# Antibody mutations against an EfeO-type cupredoxin-like domain

A surface that mixes greasy side chains with amides and charges poses a chemical problem: a binder must cover the nonpolar patches without stranding the polar groups beside them. This site, formed mostly by loops, belongs to an EfeO-type cupredoxin-like domain-containing protein from Bacteroidota. All structures and binding effects here were computed, and however plausible, none was measured.

Target sequence: MACTSQKDSNKETQEAVHTATTQKVVIENMQFNPGQVTLMPGDTVLFINKDIVAHNVTEENKAWASPNLPANQEFKIKVDTSFNYFCSLHPVMKGKVIVEN

Starting antibody Fv: VH: DVQLQESGPSLVKPSQTLSLTCSVTGDSITKDLWSWIRKFPGNRLEYMGYVDPDGITLYNPSLKSRISITRDTSKNQYYLDLNSVTTEDTATYYCANLNRDYWGQGTLVTVSA VL: DIVLTQSPATLSVTPGNSVSLSCRASQSVKNSLHWYQQKSHESPRLLIKFASERLSGIPSRFSGSGSGTDFTLSINSVETEDFGMYFCQQVQSDVLTFGGGTKLEIK

Predicted starting complex, target first:
Amino acid sequence: MACTSQKDSNKETQEAVHTATTQKVVIENMQFNPGQVTLMPGDTVLFINKDIVAHNVTEENKAWASPNLPANQEFKIKVDTSFNYFCSLHPVMKGKVIVEN
Amino acid sequence: DVQLQESGPSLVKPSQTLSLTCSVTGDSITKDLWSWIRKFPGNRLEYMGYVDPDGITLYNPSLKSRISITRDTSKNQYYLDLNSVTTEDTATYYCANLNRDYWGQGTLVTVSA
Amino acid sequence: DIVLTQSPATLSVTPGNSVSLSCRASQSVKNSLHWYQQKSHESPRLLIKFASERLSGIPSRFSGSGSGTDFTLSINSVETEDFGMYFCQQVQSDVLTFGGGTKLEIK
Repeated sequence: MACTSQKDSNKETQEAVHTATTQKVVIENMQFNPGQVTLMPGDTVLFINKDIVAHNVTEENKAWASPNLPANQEFKIKVDTSFNYFCSLHPVMKGKVIVEN
Repeated sequence: DVQLQESGPSLVKPSQTLSLTCSVTGDSITKDLWSWIRKFPGNRLEYMGYVDPDGITLYNPSLKSRISITRDTSKNQYYLDLNSVTTEDTATYYCANLNRDYWGQGTLVTVSA
Repeated sequence: DIVLTQSPATLSVTPGNSVSLSCRASQSVKNSLHWYQQKSHESPRLLIKFASERLSGIPSRFSGSGSGTDFTLSINSVETEDFGMYFCQQVQSDVLTFGGGTKLEIK
């Protein structure tokens, strides 16, 4: 039996086989670089602090936050929904994660 | 190009306040961290502190009761005040943006009666 | 505070020879250690970030190695322009500290 139309099955299967990716955000010069990333559900964002002072990644409503990250420390987060974030130690530093299908 | 230039007196008497200005061109002091560092006779470097984009400061604890870092964003300048100086405060003072490795030329301040 | 001890205090070398400068931290700084050069009458200049990451424009004869508490700056085939002071700096803690420096001078 041909399962659903080959076109629909192939598209659904390809999306189900999507290999999760990791996007890097470098924290340097008091900025998140890039300031915005676009991902798919299940992808990961890796933050790495390349500044000489500590930073963190705090959801805009403070629903969650990374630990403070000294120089060269990392924070990973798997993303399913879009969010805005900032560094609570340096609130002018803002960033955005956009999750699209 | 970004340039930093220290200015202020080269001689200060003990118990007075050492006051220096860092004039910045080519970048805004409202971005990134802006620091003061000093180099003593004998070549020892000491990190003194910074001011951040929100105007919040962090000071070396060894200086915390004596140091003040302020800024005037309309002049694109930031300042060092070090109170109650002694001869042990004789040093070359640098303003710097350490993230970007930008330094002023340094200014020697001698504390002497 | 994290104390950084540099050795030797002075290193005399004939140009063309290679040298190693040591920096030892009083506690682990992982790889959060930087190396600066300061020539006479100049401001400090960053050479190496995070133990081993050479900055753009720094000659390849400079390299950094180590992690934790023991770090080395190596200069292969020293040139006359390399003489001056070398400082290590830790950025692991909010209280940034520098090592006491090594003076590299002509033999």

Numbering is sequential along each chain, and antibody residues are labelled heavy or light. Initially, the heavy chain covered target M30, I52, V53 and V92, while light K49 and E53 formed salt bridges with target E28 and K50. Each candidate was built on the working design, the best up to that point.

## 1. Heavy Y50F, D54Q and R100S

With these mutations in place, predicted binding was weaker than for the starting design. In CDR-H2, heavy Y50 had rested on target V53 and heavy D54 on target V92; heavy R100 had grazed target N29. The candidate could not be placed reliably, leaving the cause unclear.

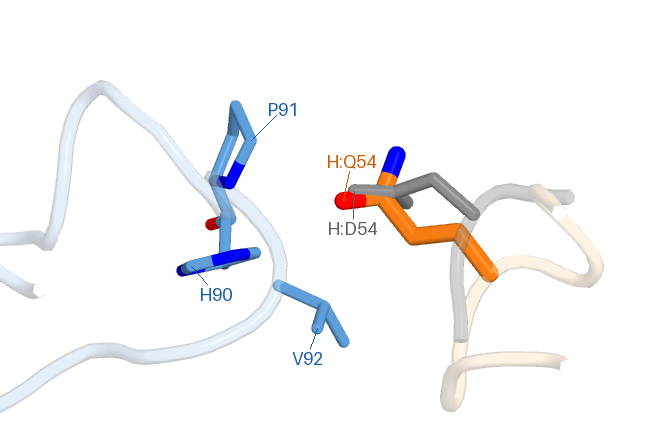
Heavy D54Q near target H90, P91 and V92, with the old side chain gray, the new one orange and target residues blue. Here and below, any dashes link polar atoms that lie close in one sampled model; the text goes by what most predictions agree on, which may be fewer bonds.

## 2. Heavy D32Y and light K49Y

The predicted change in binding was a decrease. Heavy D32 in CDR-H1 had lain against target N29 and M30. Tyrosine cannot reproduce the salt bridge from framework residue light K49 to target E28, a plausible cost, though the new pose was uncertain.

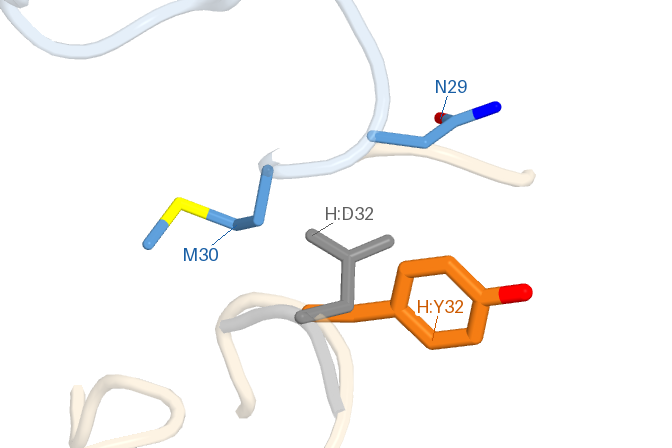
Heavy D32Y near target N29 and M30, overlaid on the earlier pose.

## 3. Heavy D32R with light N31S and L96F

Against the working design, this candidate likely won on binding. Heavy R32 kept contact with target N29 but left M30, and light S31 preserved a hydrogen bond to target N72. In CDR-L3, light L96 had only brushed target I52, whereas the larger phenylalanine packed against target V53. Better nonpolar coverage may have helped, but no mutation was isolated. All three were carried forward.

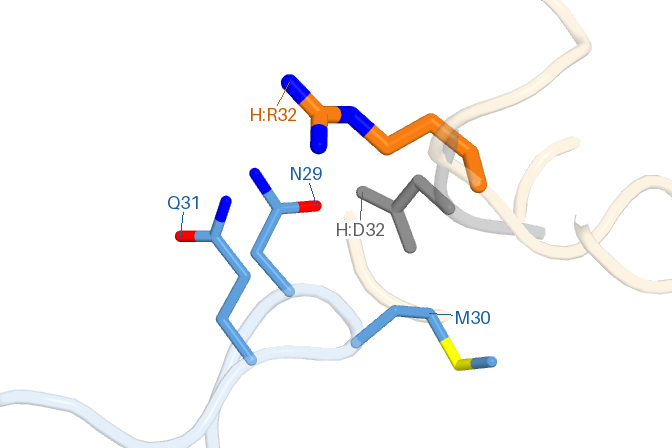
Heavy D32R near target N29, M30 and Q31.

## 4. Heavy R32N and D54N with light S31K

Under these mutations, predicted affinity fell sharply. The replaced residues had touched target N29, hydrogen-bonded to the target V92 backbone and hydrogen-bonded to target N72, respectively. No dependable pose showed which change mattered.

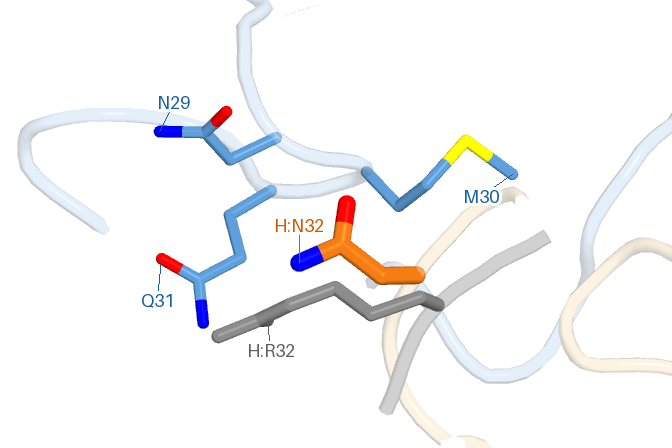
Heavy R32N near target N29, M30 and Q31.

## 5. Heavy D54V and light S93T

With this pair, modelled binding was about the same, and the working design stayed. Heavy V54 lost the aspartate's backbone hydrogen bond to target V92 and merely skimmed target L89 and P91. Light T93 lost the serine's bond to target N68. Either those bonds were worth little, or new packing between heavy L33 and target I52 compensated.

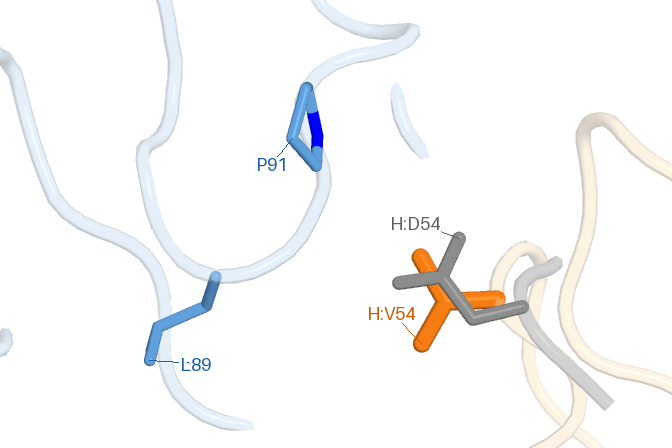
Heavy D54V near target L89 and P91, with the old binder overlaid on the new pose.

## 6. Heavy R32P and L98F with light V91A

The computed effect was a large decrease in binding. Heavy R32 had contacted target N29, while heavy L98 and light V91 had sat loosely by target I52. Proline may have strained CDR-H1, but the pose was too uncertain to tell.

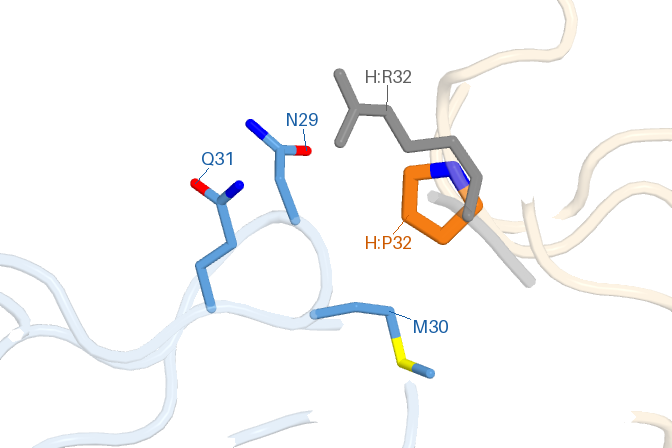
Heavy R32P near target N29, M30 and Q31.

## 7. Heavy D52L and D54Y

Against the working design, this pair likely lost heavily on binding. Heavy D52 had skirted target L89, H90 and P91, and heavy D54 had bonded to the target V92 backbone. Two bulkier residues may have crowded that loop, although no trustworthy pose emerged.

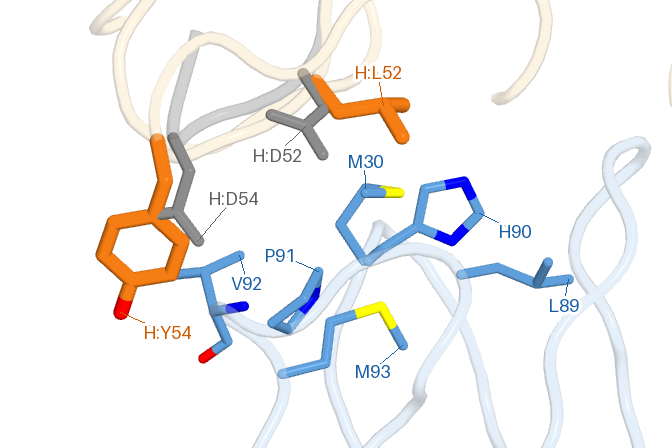
Heavy D54Y and D52L near target M30 and L89–M93, overlaid on the earlier pose.

## 8. Heavy D52F and light F50N

Under these mutations, modelled affinity dropped steeply. The light F50 ring in CDR-L2 had covered target K50, A71 and N72, a broad surface that asparagine would struggle to match. Heavy D52F also added bulk near target H90. The unresolved pose left both explanations open.

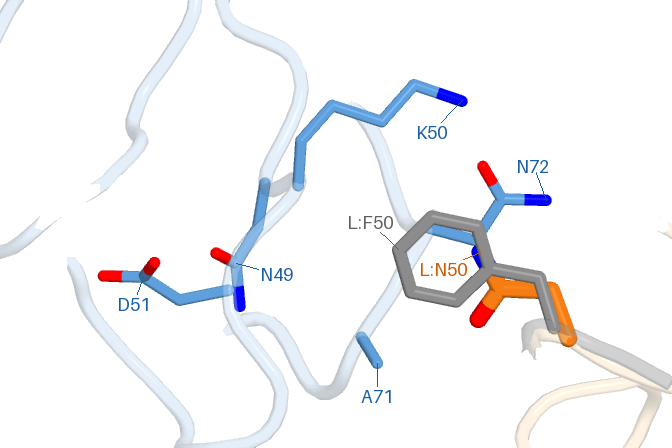
Light F50N near target N49, K50, D51, A71 and N72, overlaid on the earlier pose.

## 9. Light S32A

With light S32A in place, predicted binding was much stronger. This CDR-L1 serine had packed against target A71 and hydrogen-bonded to its backbone; alanine made no lasting contact. Elsewhere, heavy R32 gained a hydrogen bond to target Q31, and heavy L33 reached target I52. Removing the hydroxyl may have let the antibody settle better, or spared the cost of stripping water from it. The mutation was kept.

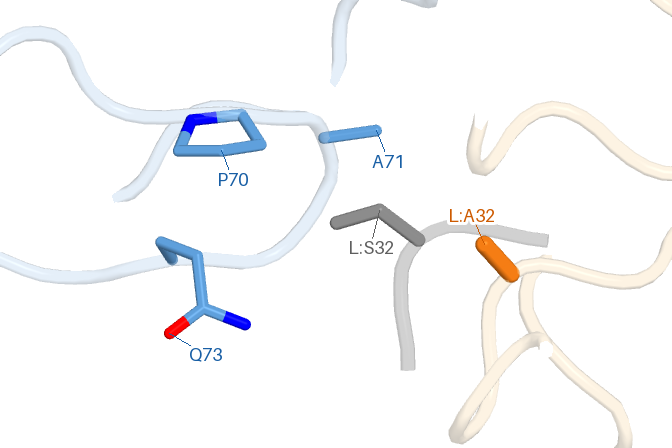
Light S32A near target P70, A71 and Q73.

## 10. Heavy D52R

The predicted change for heavy D52R was a large loss of binding. Arginine retained the aspartate's packing against target H90 and even added a hydrogen bond to the target L89 backbone. The contacts do not explain the loss; extra length or reversed charge might.

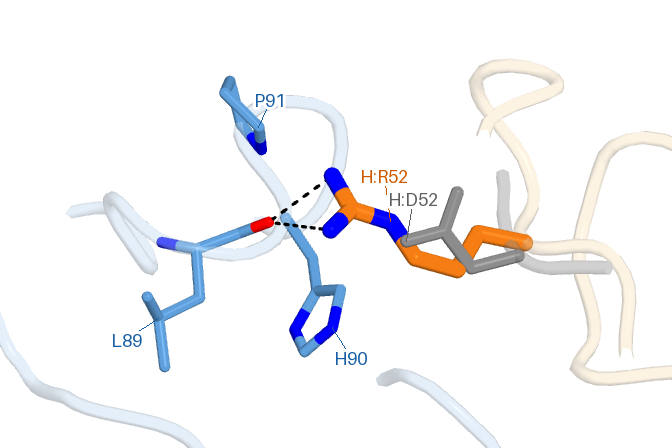
Heavy D52R near target L89, H90 and P91.

## 11. Heavy R32K, D52Y and P53I

Against the working design, this trio likely lost on binding. Heavy K32 kept none of the arginine's bonds to target N29 and Q31, and heavy N97 and R100 also left target N29. Heavy Y52 extended from target H90 to M30 and V92, while heavy I53 held target V92 but gave up M30. New contacts around target H90 apparently could not offset the losses.

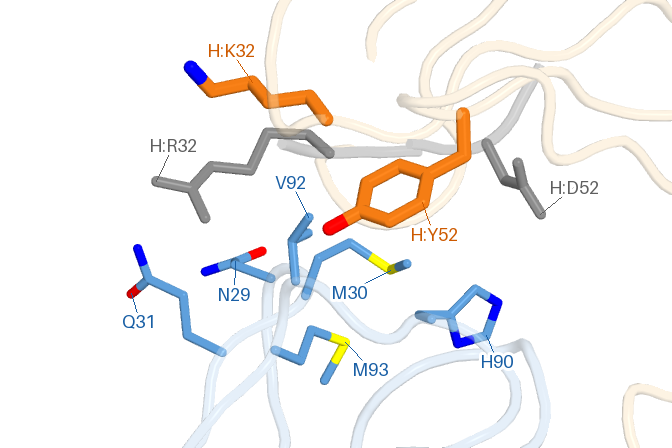
Heavy D52Y and R32K near target N29, M30, Q31, H90, V92 and M93.

## 12. Heavy K31R and L98F

Under this pair, computed affinity fell markedly. Heavy position 31 remained peripheral, and heavy F98 in CDR-H3 still met target I52. However, heavy L33 and N99 lost their contacts with target I52, and heavy D52 left target H90. The larger ring may have displaced its neighbours.

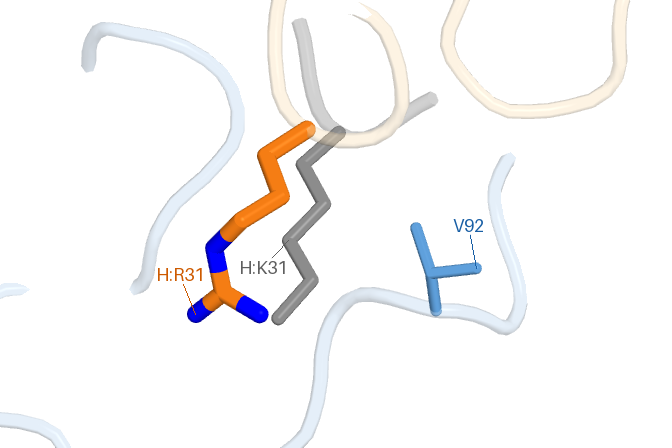
Heavy K31R near target V92.

## 13. Heavy R32Y and Y50F

With these mutations, expected binding was far weaker. Heavy R32 had hydrogen-bonded to target N29 and Q31, a network that tyrosine would be unlikely to copy. Heavy Y50, against target V53, lost its hydroxyl. Without a credible pose, the effects could not be separated.

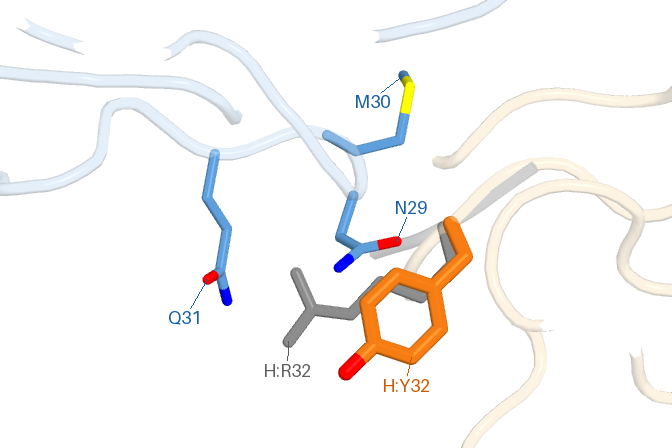
Heavy R32Y near target N29, M30 and Q31.

## 14. Heavy P53V and L98N with light H34M

The modelled result was a large decrease in binding. Heavy V53 kept the proline's contacts with target M30 and V92, and light position 34 stayed marginal. Polar heavy N98 only grazed target I52, where leucine had packed, possibly loosening that patch. Heavy L33 also left target I52, and heavy R32 left target Q31.

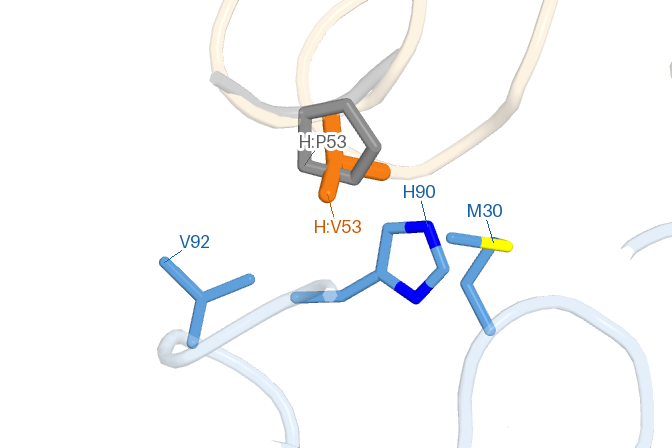
Heavy P53V near target M30, H90 and V92.

## 15. Heavy D54N and N99I

Against the working design, this pair likely won on binding. Heavy D54 had hovered near target L89–P91, whereas asparagine donated a hydrogen bond to the target L89 backbone, something a charged aspartate side chain cannot do. Heavy I99 traded hydrogen bonds with target D51 and I52 for packing against target E28 and N29. The gain came despite lost contacts at target Q31, I52 and H90. Both mutations were carried forward.

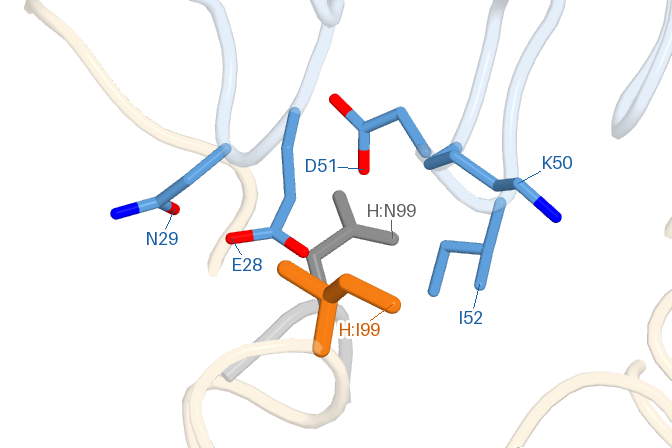
Heavy N99I near target E28, N29, K50, D51 and I52.

## 16. Heavy I99S

Under heavy I99S, predicted affinity barely moved. Serine left target E28, stayed against N29 and hydrogen-bonded to D51. The position thus seemed to accept either nonpolar packing or a small polar group. Isoleucine was retained.

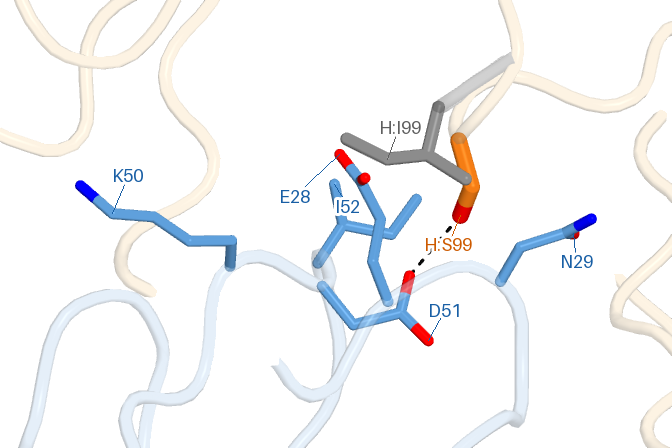
Heavy I99S near target E28, N29, K50, D51 and I52.

## 17. Heavy K31Y

With heavy K31Y in place, computed binding was weaker. Both lysine and tyrosine lay against target V92, so the contacts offered no explanation. The mutation was not kept.

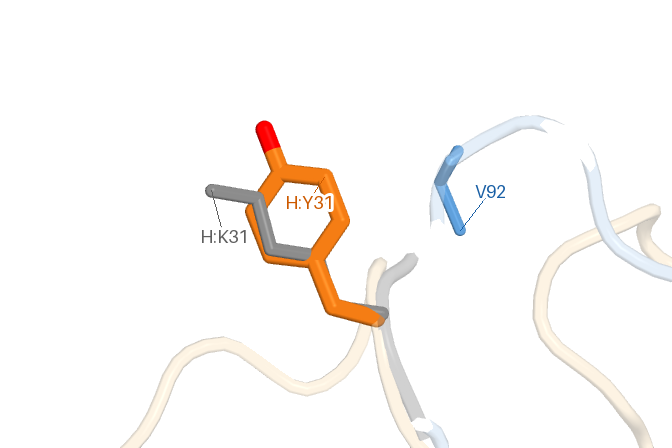
Heavy K31Y near target V92.

## What the predictions favor at this site

Candidate 15 was best overall, with far stronger predicted binding than the start and a confidently modelled interface. It carried heavy D32R, D54N and N99I with light N31S, S32A and L96F.

Final sequence: VH: DVQLQESGPSLVKPSQTLSLTCSVTGDSITKRLWSWIRKFPGNRLEYMGYVDPNGITLYNPSLKSRISITRDTSKNQYYLDLNSVTTEDTATYYCANLIRDYWGQGTLVTVSA VL: DIVLTQSPATLSVTPGNSVSLSCRASQSVKSALHWYQQKSHESPRLLIKFASERLSGIPSRFSGSGSGTDFTLSINSVETEDFGMYFCQQVQSDVFTFGGGTKLEIK

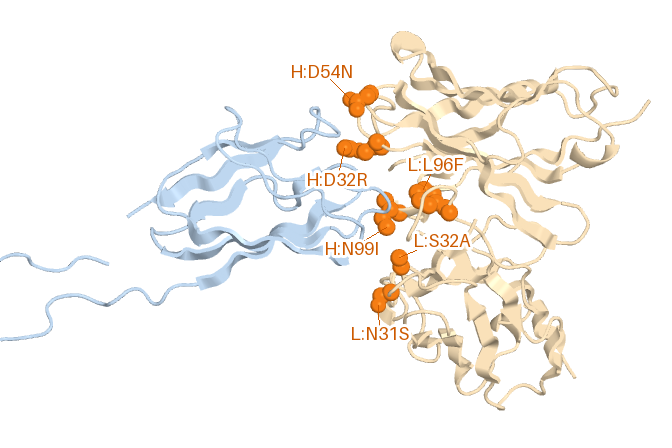
The final complex, with the target pale blue, the binder pale orange and side chains differing from the start as orange spheres.

The predictions favor nonpolar cover over target M30, I52, V53 and V92, supplied by heavy L33, Y50, P53 and L98 and light V91 and F96. Around that patch, the best design kept light F50 against target K50, A71 and N72, and both salt bridges from light K49 and E53. It placed arginine at heavy 32 against target N29 and Q31, and a neutral hydrogen-bond donor at heavy 54. These preferences are tentative, since none was tested alone.

Single mutations gave firmer guidance: the predictions favor alanine over serine at light 32 and lysine over tyrosine at heavy 31, while heavy 99 accepts isoleucine or serine. They argue against enlarging heavy D52 and, less directly, against replacing heavy R32 or L98. They also caution against chasing hydrogen bonds for their own sake, since light S32A removed one and greatly improved predicted binding, while heavy D52R added one and greatly weakened it.